# Redesigning a nanobody against phenylalanine--tRNA ligase subunit alpha

The target is a sequence annotated as phenylalanine--tRNA ligase subunit alpha from Mycolicibacterium anyangense, possibly just one domain of that protein. The binding site is helical and highly charged, with arginines on one stretch, many acidic residues on another, and hydrophobic side chains among them. All structures and shifts in binding described here are computed, not measured.

Target: MNLTAQENSLIDQSHPAALERMDAAALKDLQGQLRRARDKNFSQLRRQGAARVEAEGARGAAQPANEKRGEKVEVFDEALARVQERLDAIAD

Starting nanobody: QVQLVESGGGLVQAGGSLRLSCAASERSFSLYTMGWFRQAPGKEREFVAAIGGYRGSTDYADSVKGRFTISRDNNKNTISLQMNSLKPEDTAVYYCAAGEEFVSLRRGRGDIHWGQGTQVTVSS

Predicted structure:
Amino acid sequence: MNLTAQENSLIDQSHPAALERMDAAALKDLQGQLRRARDKNFSQLRRQGAARVEAEGARGAAQPANEKRGEKVEVFDEALARVQERLDAIAD
Amino acid sequence: QVQLVESGGGLVQAGGSLRLSCAASERSFSLYTMGWFRQAPGKEREFVAAIGGYRGSTDYADSVKGRFTISRDNNKNTISLQMNSLKPEDTAVYYCAAGEEFVSLRRGRGDIHWGQGTQVTVSS
Repeated sequence: MNLTAQENSLIDQSHPAALERMDAAALKDLQGQLRRARDKNFSQLRRQGAARVEAEGARGAAQPANEKRGEKVEVFDEALARVQERLDAIAD
Repeated sequence: QVQLVESGGGLVQAGGSLRLSCAASERSFSLYTMGWFRQAPGKEREFVAAIGGYRGSTDYADSVKGRFTISRDNNKNTISLQMNSLKPEDTAVYYCAAGEEFVSLRRGRGDIHWGQGTQVTVSS
């Protein structure tokens, strides 16, 4: 899984210790950034998965790239879940 | 369009176990975050468990944590829910669900594909 420097920074900001220091405005800003990064990678995954999986059973040849991008999307999903839990806790 | 078919529901005594399965008719199965929901009579549908397609990330409702285990087989396009230490309050129709992202599925929001449901009844 190859994260860019910006993606790494977003993930680092999403860990519990960092989230504890954020107010609602900062959490919503981080959520927006994480969502944009997640959605960009998901769109690419969807295009790659549909095209490569159907190409003459070449699943093995295309599988490593799809799995790495899928893992990246899932890391952002995990981060978004942590941020949402913090936002829900503050909204109470 | 994703089609989901649940199986494995039934009647079981409290303290017992049951295993639900859900088969998906989707070629890009790994793309979906999969999960289970349940709805008891007169109550709203509630989240039970979810599992991601690539890292095996799981999430559980507090009420089932430690008792239920969600699992996934991308080669067979299936998910399963192993339900142990069943209680009468677990009685519900259990629905298989497929969504595009983890947070939306957990919250029951967004573009979610649902199965028809399978009845689980836990007797005292």

Residues are numbered sequentially along each chain, without an antibody numbering scheme. The nanobody reaches the site through its three variable loops: CDR1 touches target F42, L45 and R46, CDR2 gathers around target E74, and CDR3 spans from target R35 to D88. Each mutant is built from and compared with the best design so far, called the incumbent. All changes are in the nanobody.

## F102L/S104V

In CDR3, F102 rests against target D77, while S104 has no lasting target contact. Predicted binding is stronger, and this mutant becomes the incumbent. L102 reaches target D77, E78 and A81, and V104 stays off the target, although binder S57 loses its hydrogen bond and backbone bond to E74. Leucine may fit the helix surface better than a rigid ring, but the two changes are not separated.

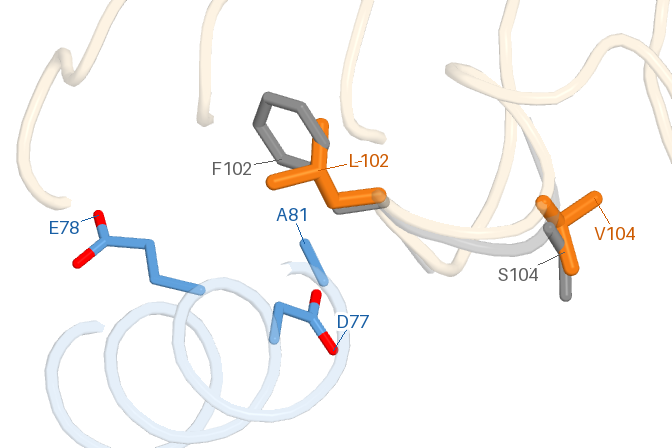
F102L/S104V near target D77, E78 and A81, with old side chains gray, new ones orange and target residues blue. Each close-up shows one of several predicted models, with close polar atoms joined by dashes; the discussion ignores those that don't recur across predictions.

## R55E/R107K

R55 in CDR2 lies against target E71, E74 and V75, bonds to E74 through its backbone and forms a salt bridge with E78. R107 in CDR3 touches target Q84 and pairs with D88. The result is a large predicted loss, with no reliable placement of the nanobody. Glutamate at 55 would face acidic neighbors, so repulsion is plausible, though the shorter lysine at 107 may contribute.

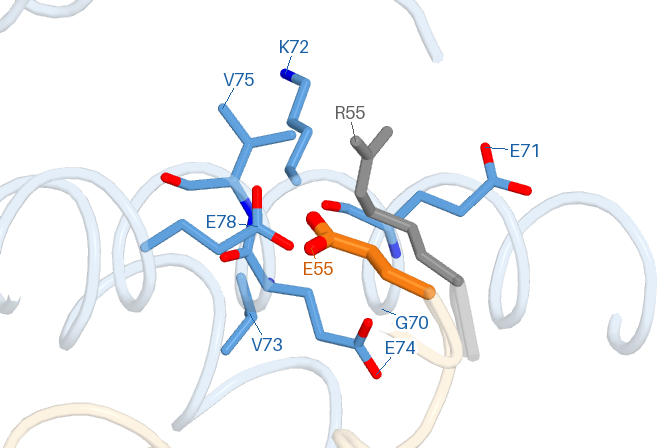
R55E, overlaid on the incumbent's pose, near target E71, E74, V75 and E78.

## S28G/E101S/L102F

S28 in CDR1 sits off the target. E101 pairs with target R35 and touches R38, and L102 meets D77, E78 and A81. The calculation disfavors this mutant. S101 only grazes D77, F102 keeps just E78, and binder E100 loses target F42 and its salt bridge to R46. Losing these charge pairs probably outweighs the return of S57's bonds to E74.

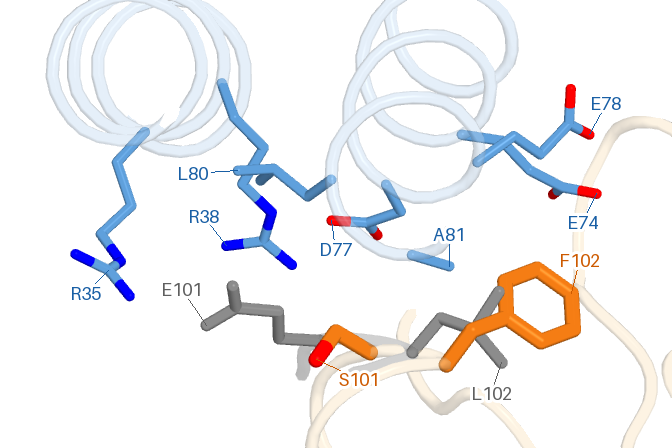
L102F and E101S near target R35, R38, D77 and E78.

## G56L/D111E

G56 in CDR2 only brushes target E74, and D111 in CDR3 makes no regular contact. Predicted affinity is higher, so both changes carry forward. Neither new residue adds a contact, and binder L31 loses target R46. The contacts do not explain the gain.

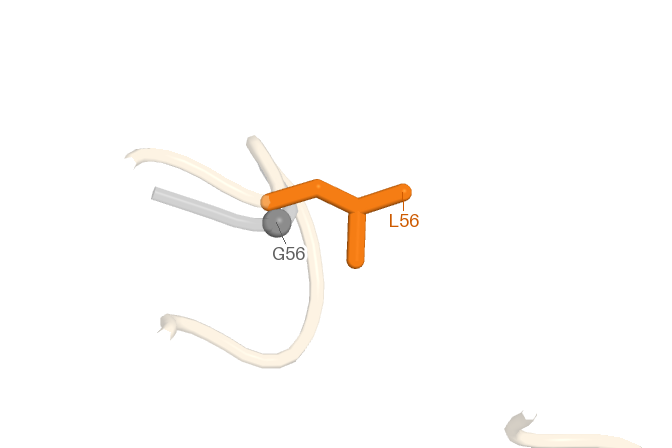
G56L, with no target residue close enough to be drawn.

## Y54F/V103I/R109K

Y54 in CDR2 lies across target L45, E67, G70, E71 and E74, with a backbone hydrogen bond to E74. In CDR3, V103 touches target A81 and Q84, while R109 is away from the interface. Predicted binding is weaker. All three replacements keep the same contact pattern, leaving the cause unclear. The tyrosine hydroxyl may suit these polar surroundings, but that is a guess.

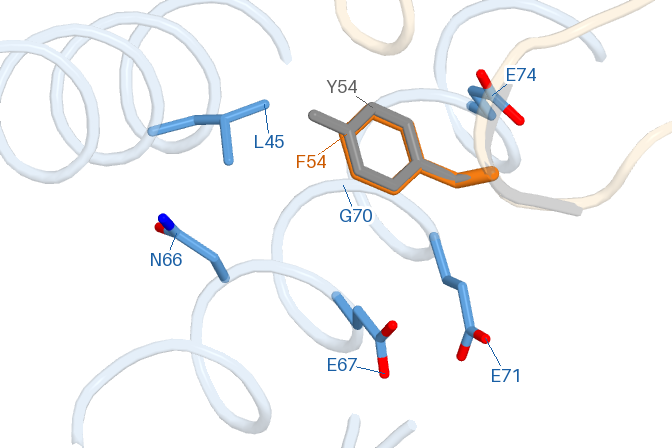
Y54F among target L45, E67, G70, E71 and E74.

## G52V/R107H

G52 in CDR2 skims target E74, and R107 holds Q84 and D88. This pair is computed to be strongly unfavorable, and no dependable complex emerges. Valine could crowd or distort the loop, while histidine, shorter and mostly neutral, is a poor substitute for arginine in a salt bridge.

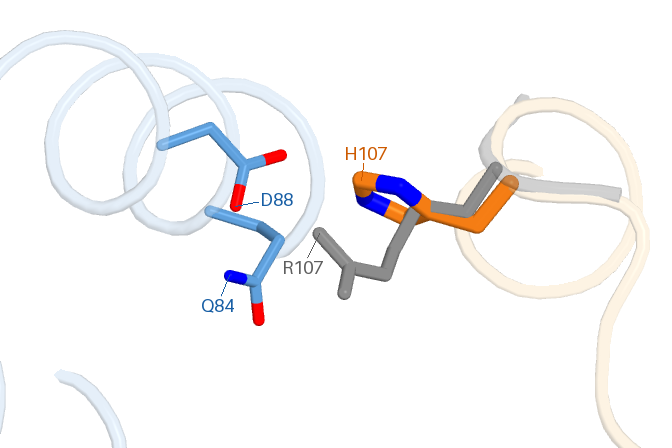
R107H, overlaid on the incumbent's pose, beside target Q84 and D88.

## L56F/L102F/R107N

L56 has only a glancing contact with target E74, L102 touches E78 and A81, and R107 pairs with D88 beside Q84. Predicted affinity is much lower. F56 remains marginal, F102 loses A81, and N107 merely grazes Q84, which binder V103 also releases. The missing salt bridge and looser CDR3 packing are likely contributors.

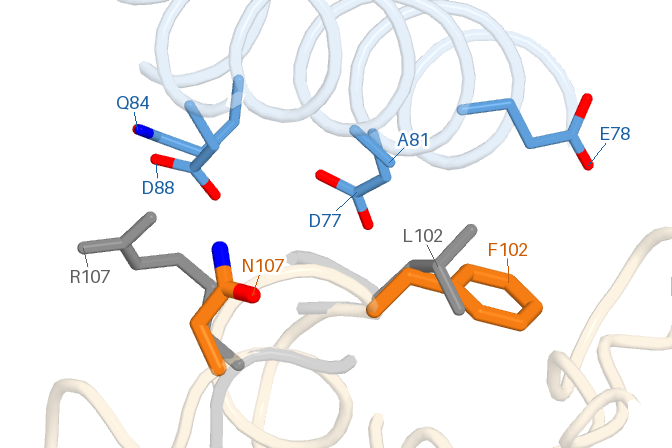
L102F and R107N near target E78, A81, Q84 and D88.

## S30I/G99A/V103L

S30 in CDR1 just reaches target E74, G99 in CDR3 has no persistent contact, and V103 sits on A81 and Q84. The calculation favors this mutant, making it the incumbent. I30 and A99 engage the target no more than their predecessors, L103 keeps the same partners, and binder L102 loses A81. Leucine might fill the space better, or alanine might stiffen the loop, but the contacts do not settle it.

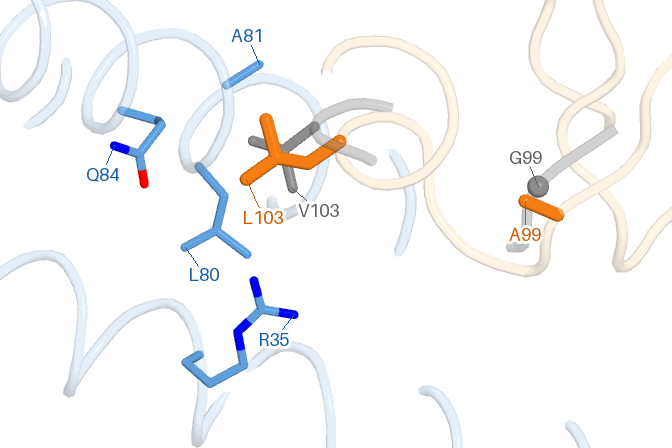
V103L and G99A with target R35, L80, A81 and Q84.

## L102Y/R107H

L102 now leans on target E78, and R107 still engages Q84 and D88. These changes bring a predicted loss. Y102 moves to D77 and A81 and binder L103 gains target L80, but H107 scarcely reaches Q84 and loses D88. The new packing apparently cannot replace the salt bridge. Because a complex still forms in the model with H107, G52V looks more responsible for the earlier failure to place the nanobody.

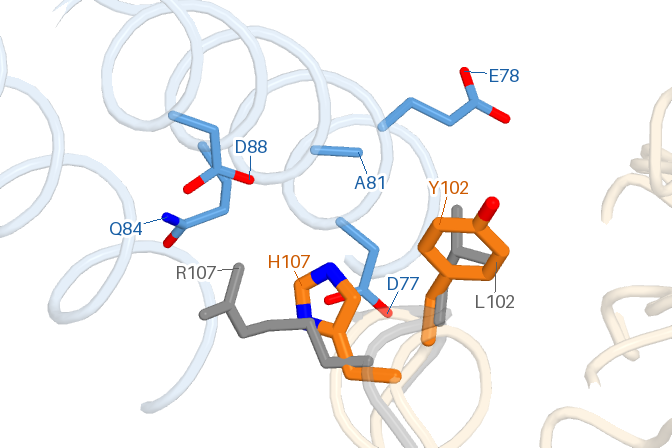
L102Y and R107H near target D77, E78, A81, Q84 and D88.

## Y54H/R55L/R107L

Y54 covers the patch from target L45 to E74, while R55 and R107 pair with E78 and D88. Predicted binding is far weaker. H54 retains only G70 and E71, L55 loses V75 and E78, and L107 leaves the target. Binder G53 also loses its backbone bond to E74. Reduced ring coverage and the lost charge pairs probably act together.

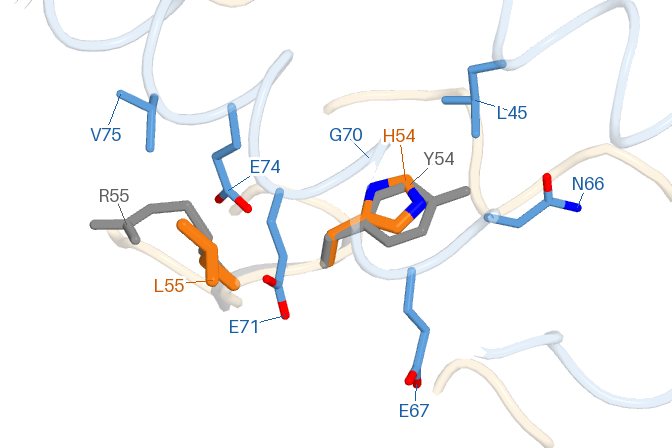
Y54H and R55L near target L45, E67, G70, E71, E74 and V75.

## G53L/Y54F

G53 bonds to target E74 through its backbone, next to Y54 and its broad contact patch. The calculation strongly disfavors the pair. L53 presses on V73 and E74 without that bond, and F54 slides toward N66, leaving L45 and E71. CDR1 gains contacts, but binder R55 loses V75. Y54F preserved its contacts in an earlier mutant, so added bulk at 53 is the likelier source of the disruption.

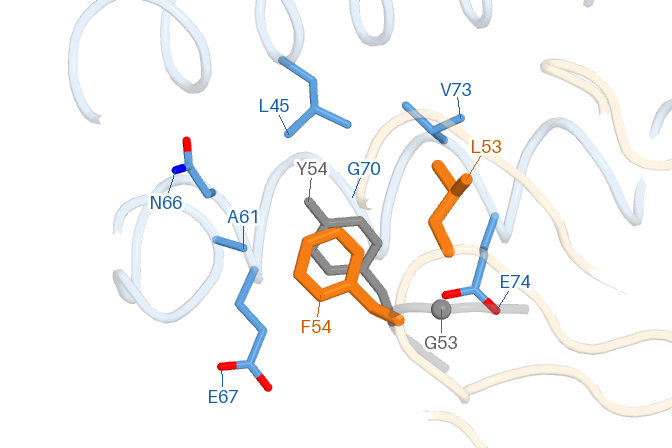
Y54F and G53L near target L45, N66, E67, G70, V73 and E74.

## Y54T/L102F

Y54 reaches across to target L45 from the acidic helix, and L102 touches E78. A large predicted loss follows, and the nanobody shifts. T54 adds a hydrogen bond to E74 but loses L45, while F102 moves to D77. Binder R55 gains a salt bridge with E67 and gives up its packing against E71, E74 and V75. The large ring at 54 may help keep CDR2 in register.

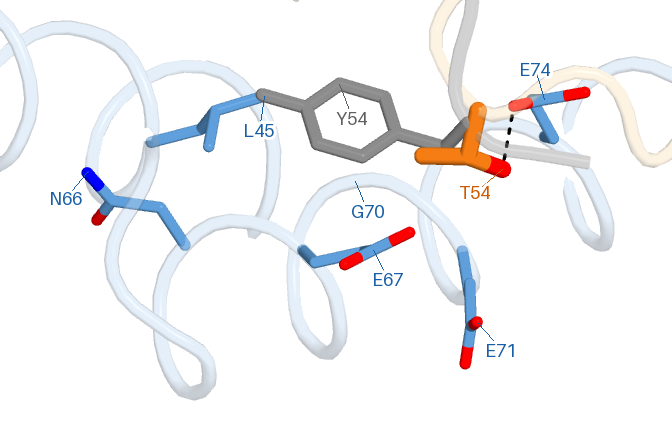
Y54T among target L45, E67, G70, E71 and E74.

## G52A/R55K/L103S

G52 sits at the edge of target E74, R55 pairs with E78, and L103 covers A81 and Q84. Predicted affinity drops sharply, and the binding position becomes uncertain. Keeping a positive charge at 55 is not enough in this combination. Lysine's different shape, a methyl group at 52 and lost hydrophobic bulk at 103 could each matter.

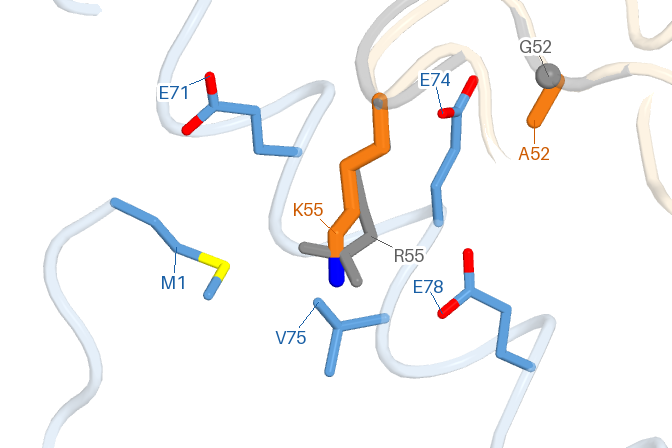
R55K and G52A, overlaid on the incumbent's pose, near target E71, E74, V75 and E78.

## R55F/L102M

R55 runs along target E71, E74 and V75 to E78, which L102 also touches. This mutant is computed to be highly unfavorable and has no trustworthy docking arrangement. Phenylalanine offers bulk without a charge to answer the glutamates, a plausible cause, although methionine's share is unknown.

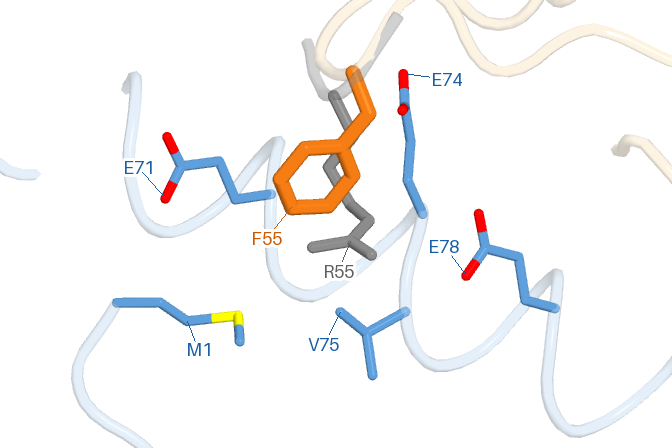
R55F near target E71, E74, V75 and E78.

## R55N/E101L/R107G

R55, E101 and R107 form salt bridges with target E78, R35 and D88, respectively. With all three replaced, predicted binding is much weaker and the model cannot settle on a complex. The neutral replacements probably remove the charge matching that orients the nanobody.

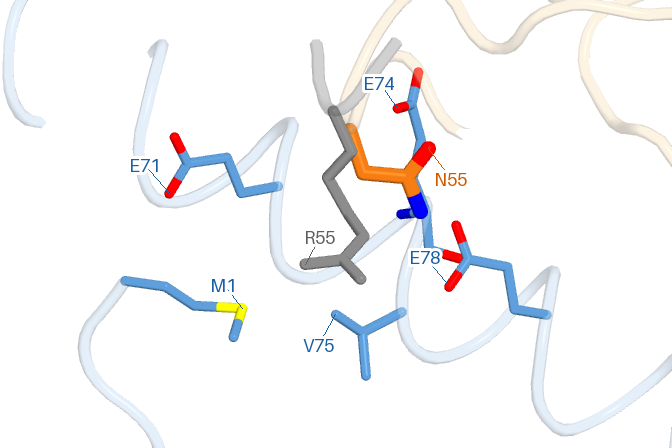
R55N, overlaid on the incumbent's pose, near target E71, E74, V75 and E78.

## G53A/L56V/E101D

G53 makes its backbone bond to target E74, which L56 hardly touches. E101 pairs with R35 and touches R38, close to the like-charged D77. The predicted loss is large, and no credible binding position remains. Alanine may disturb the glycine-rich turn, or aspartate may be too short for R35. This mutant cannot distinguish those possibilities from an effect of valine.

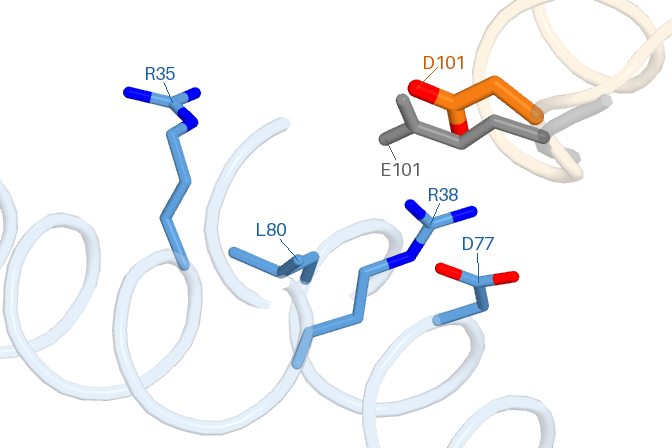
E101D near target R35, R38, D77 and L80.

## R55V/E100V

R55 pairs with target E78. E100 in CDR3 bonds to R38 through its backbone, rests on F42 and pairs with R46. The calculation weighs heavily against these changes. Both valines keep the backbone bonds and some packing, but both salt bridges disappear, as does the contact with V75. This suggests that packing alone serves these charged positions poorly.

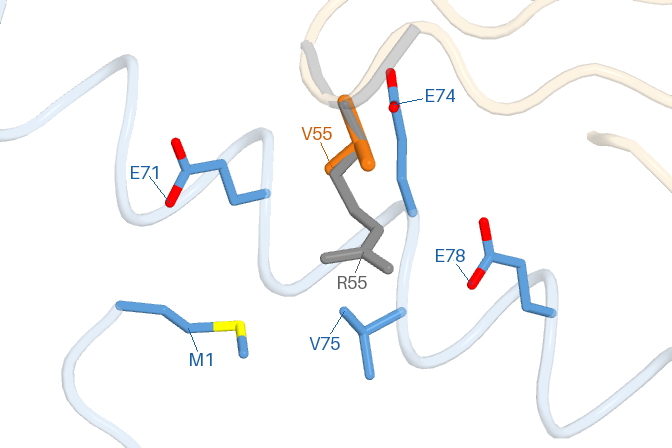
R55V near target E71, E74, V75 and E78.

## The final design

The best design is the incumbent produced by S30I/G99A/V103L, which also carries F102L/S104V and G56L/D111E. Its predicted binding is far stronger than that of the starting nanobody, and its interface is modelled with confidence.

Final nanobody: QVQLVESGGGLVQAGGSLRLSCAASERSFILYTMGWFRQAPGKEREFVAAIGGYRLSTDYADSVKGRFTISRDNNKNTISLQMNSLKPEDTAVYYCAAAEELLVLRRGRGEIHWGQGTQVTVSS

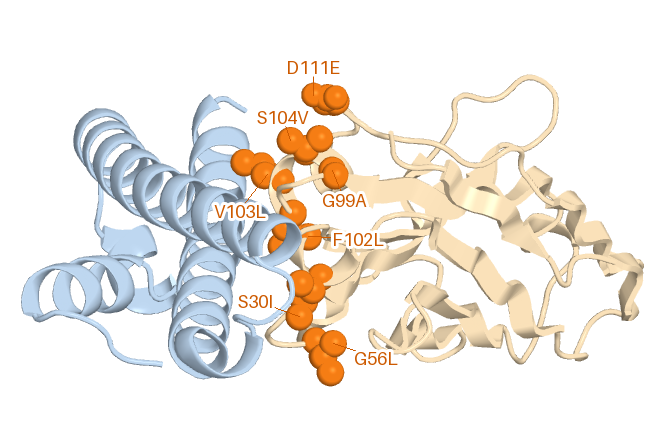
The final complex, with the target pale blue, the binder pale orange and side chains that differ from the start as orange spheres.

## What this target wants from a binder

The predictions favor long charged side chains matched to the helices: binder R55 for target E78, R107 for D88, E100 for R46 and E101 for R35. Every mutant that replaces one of them fares worse, even when the charge is kept. Changes always come in groups, however, so no individual contribution is isolated.

In CDR2, the calculations favor glycine at 52 and 53, tyrosine at 54 to span target L45 and the acidic helix, and backbone hydrogen bonds from residues 53 to 55 to target E74. The best design adds aliphatic packing, with binder L31 on target L45, L102 on E78, and L103 on A81 and Q84.

The predictions argue against neutralizing or shortening the charged residues, enlarging those two glycines, shrinking residue 54 or putting an aromatic ring at 102. The predicted gains come from leaving the charge pairs intact while adjusting nonpolar contacts and positions that scarcely meet the target.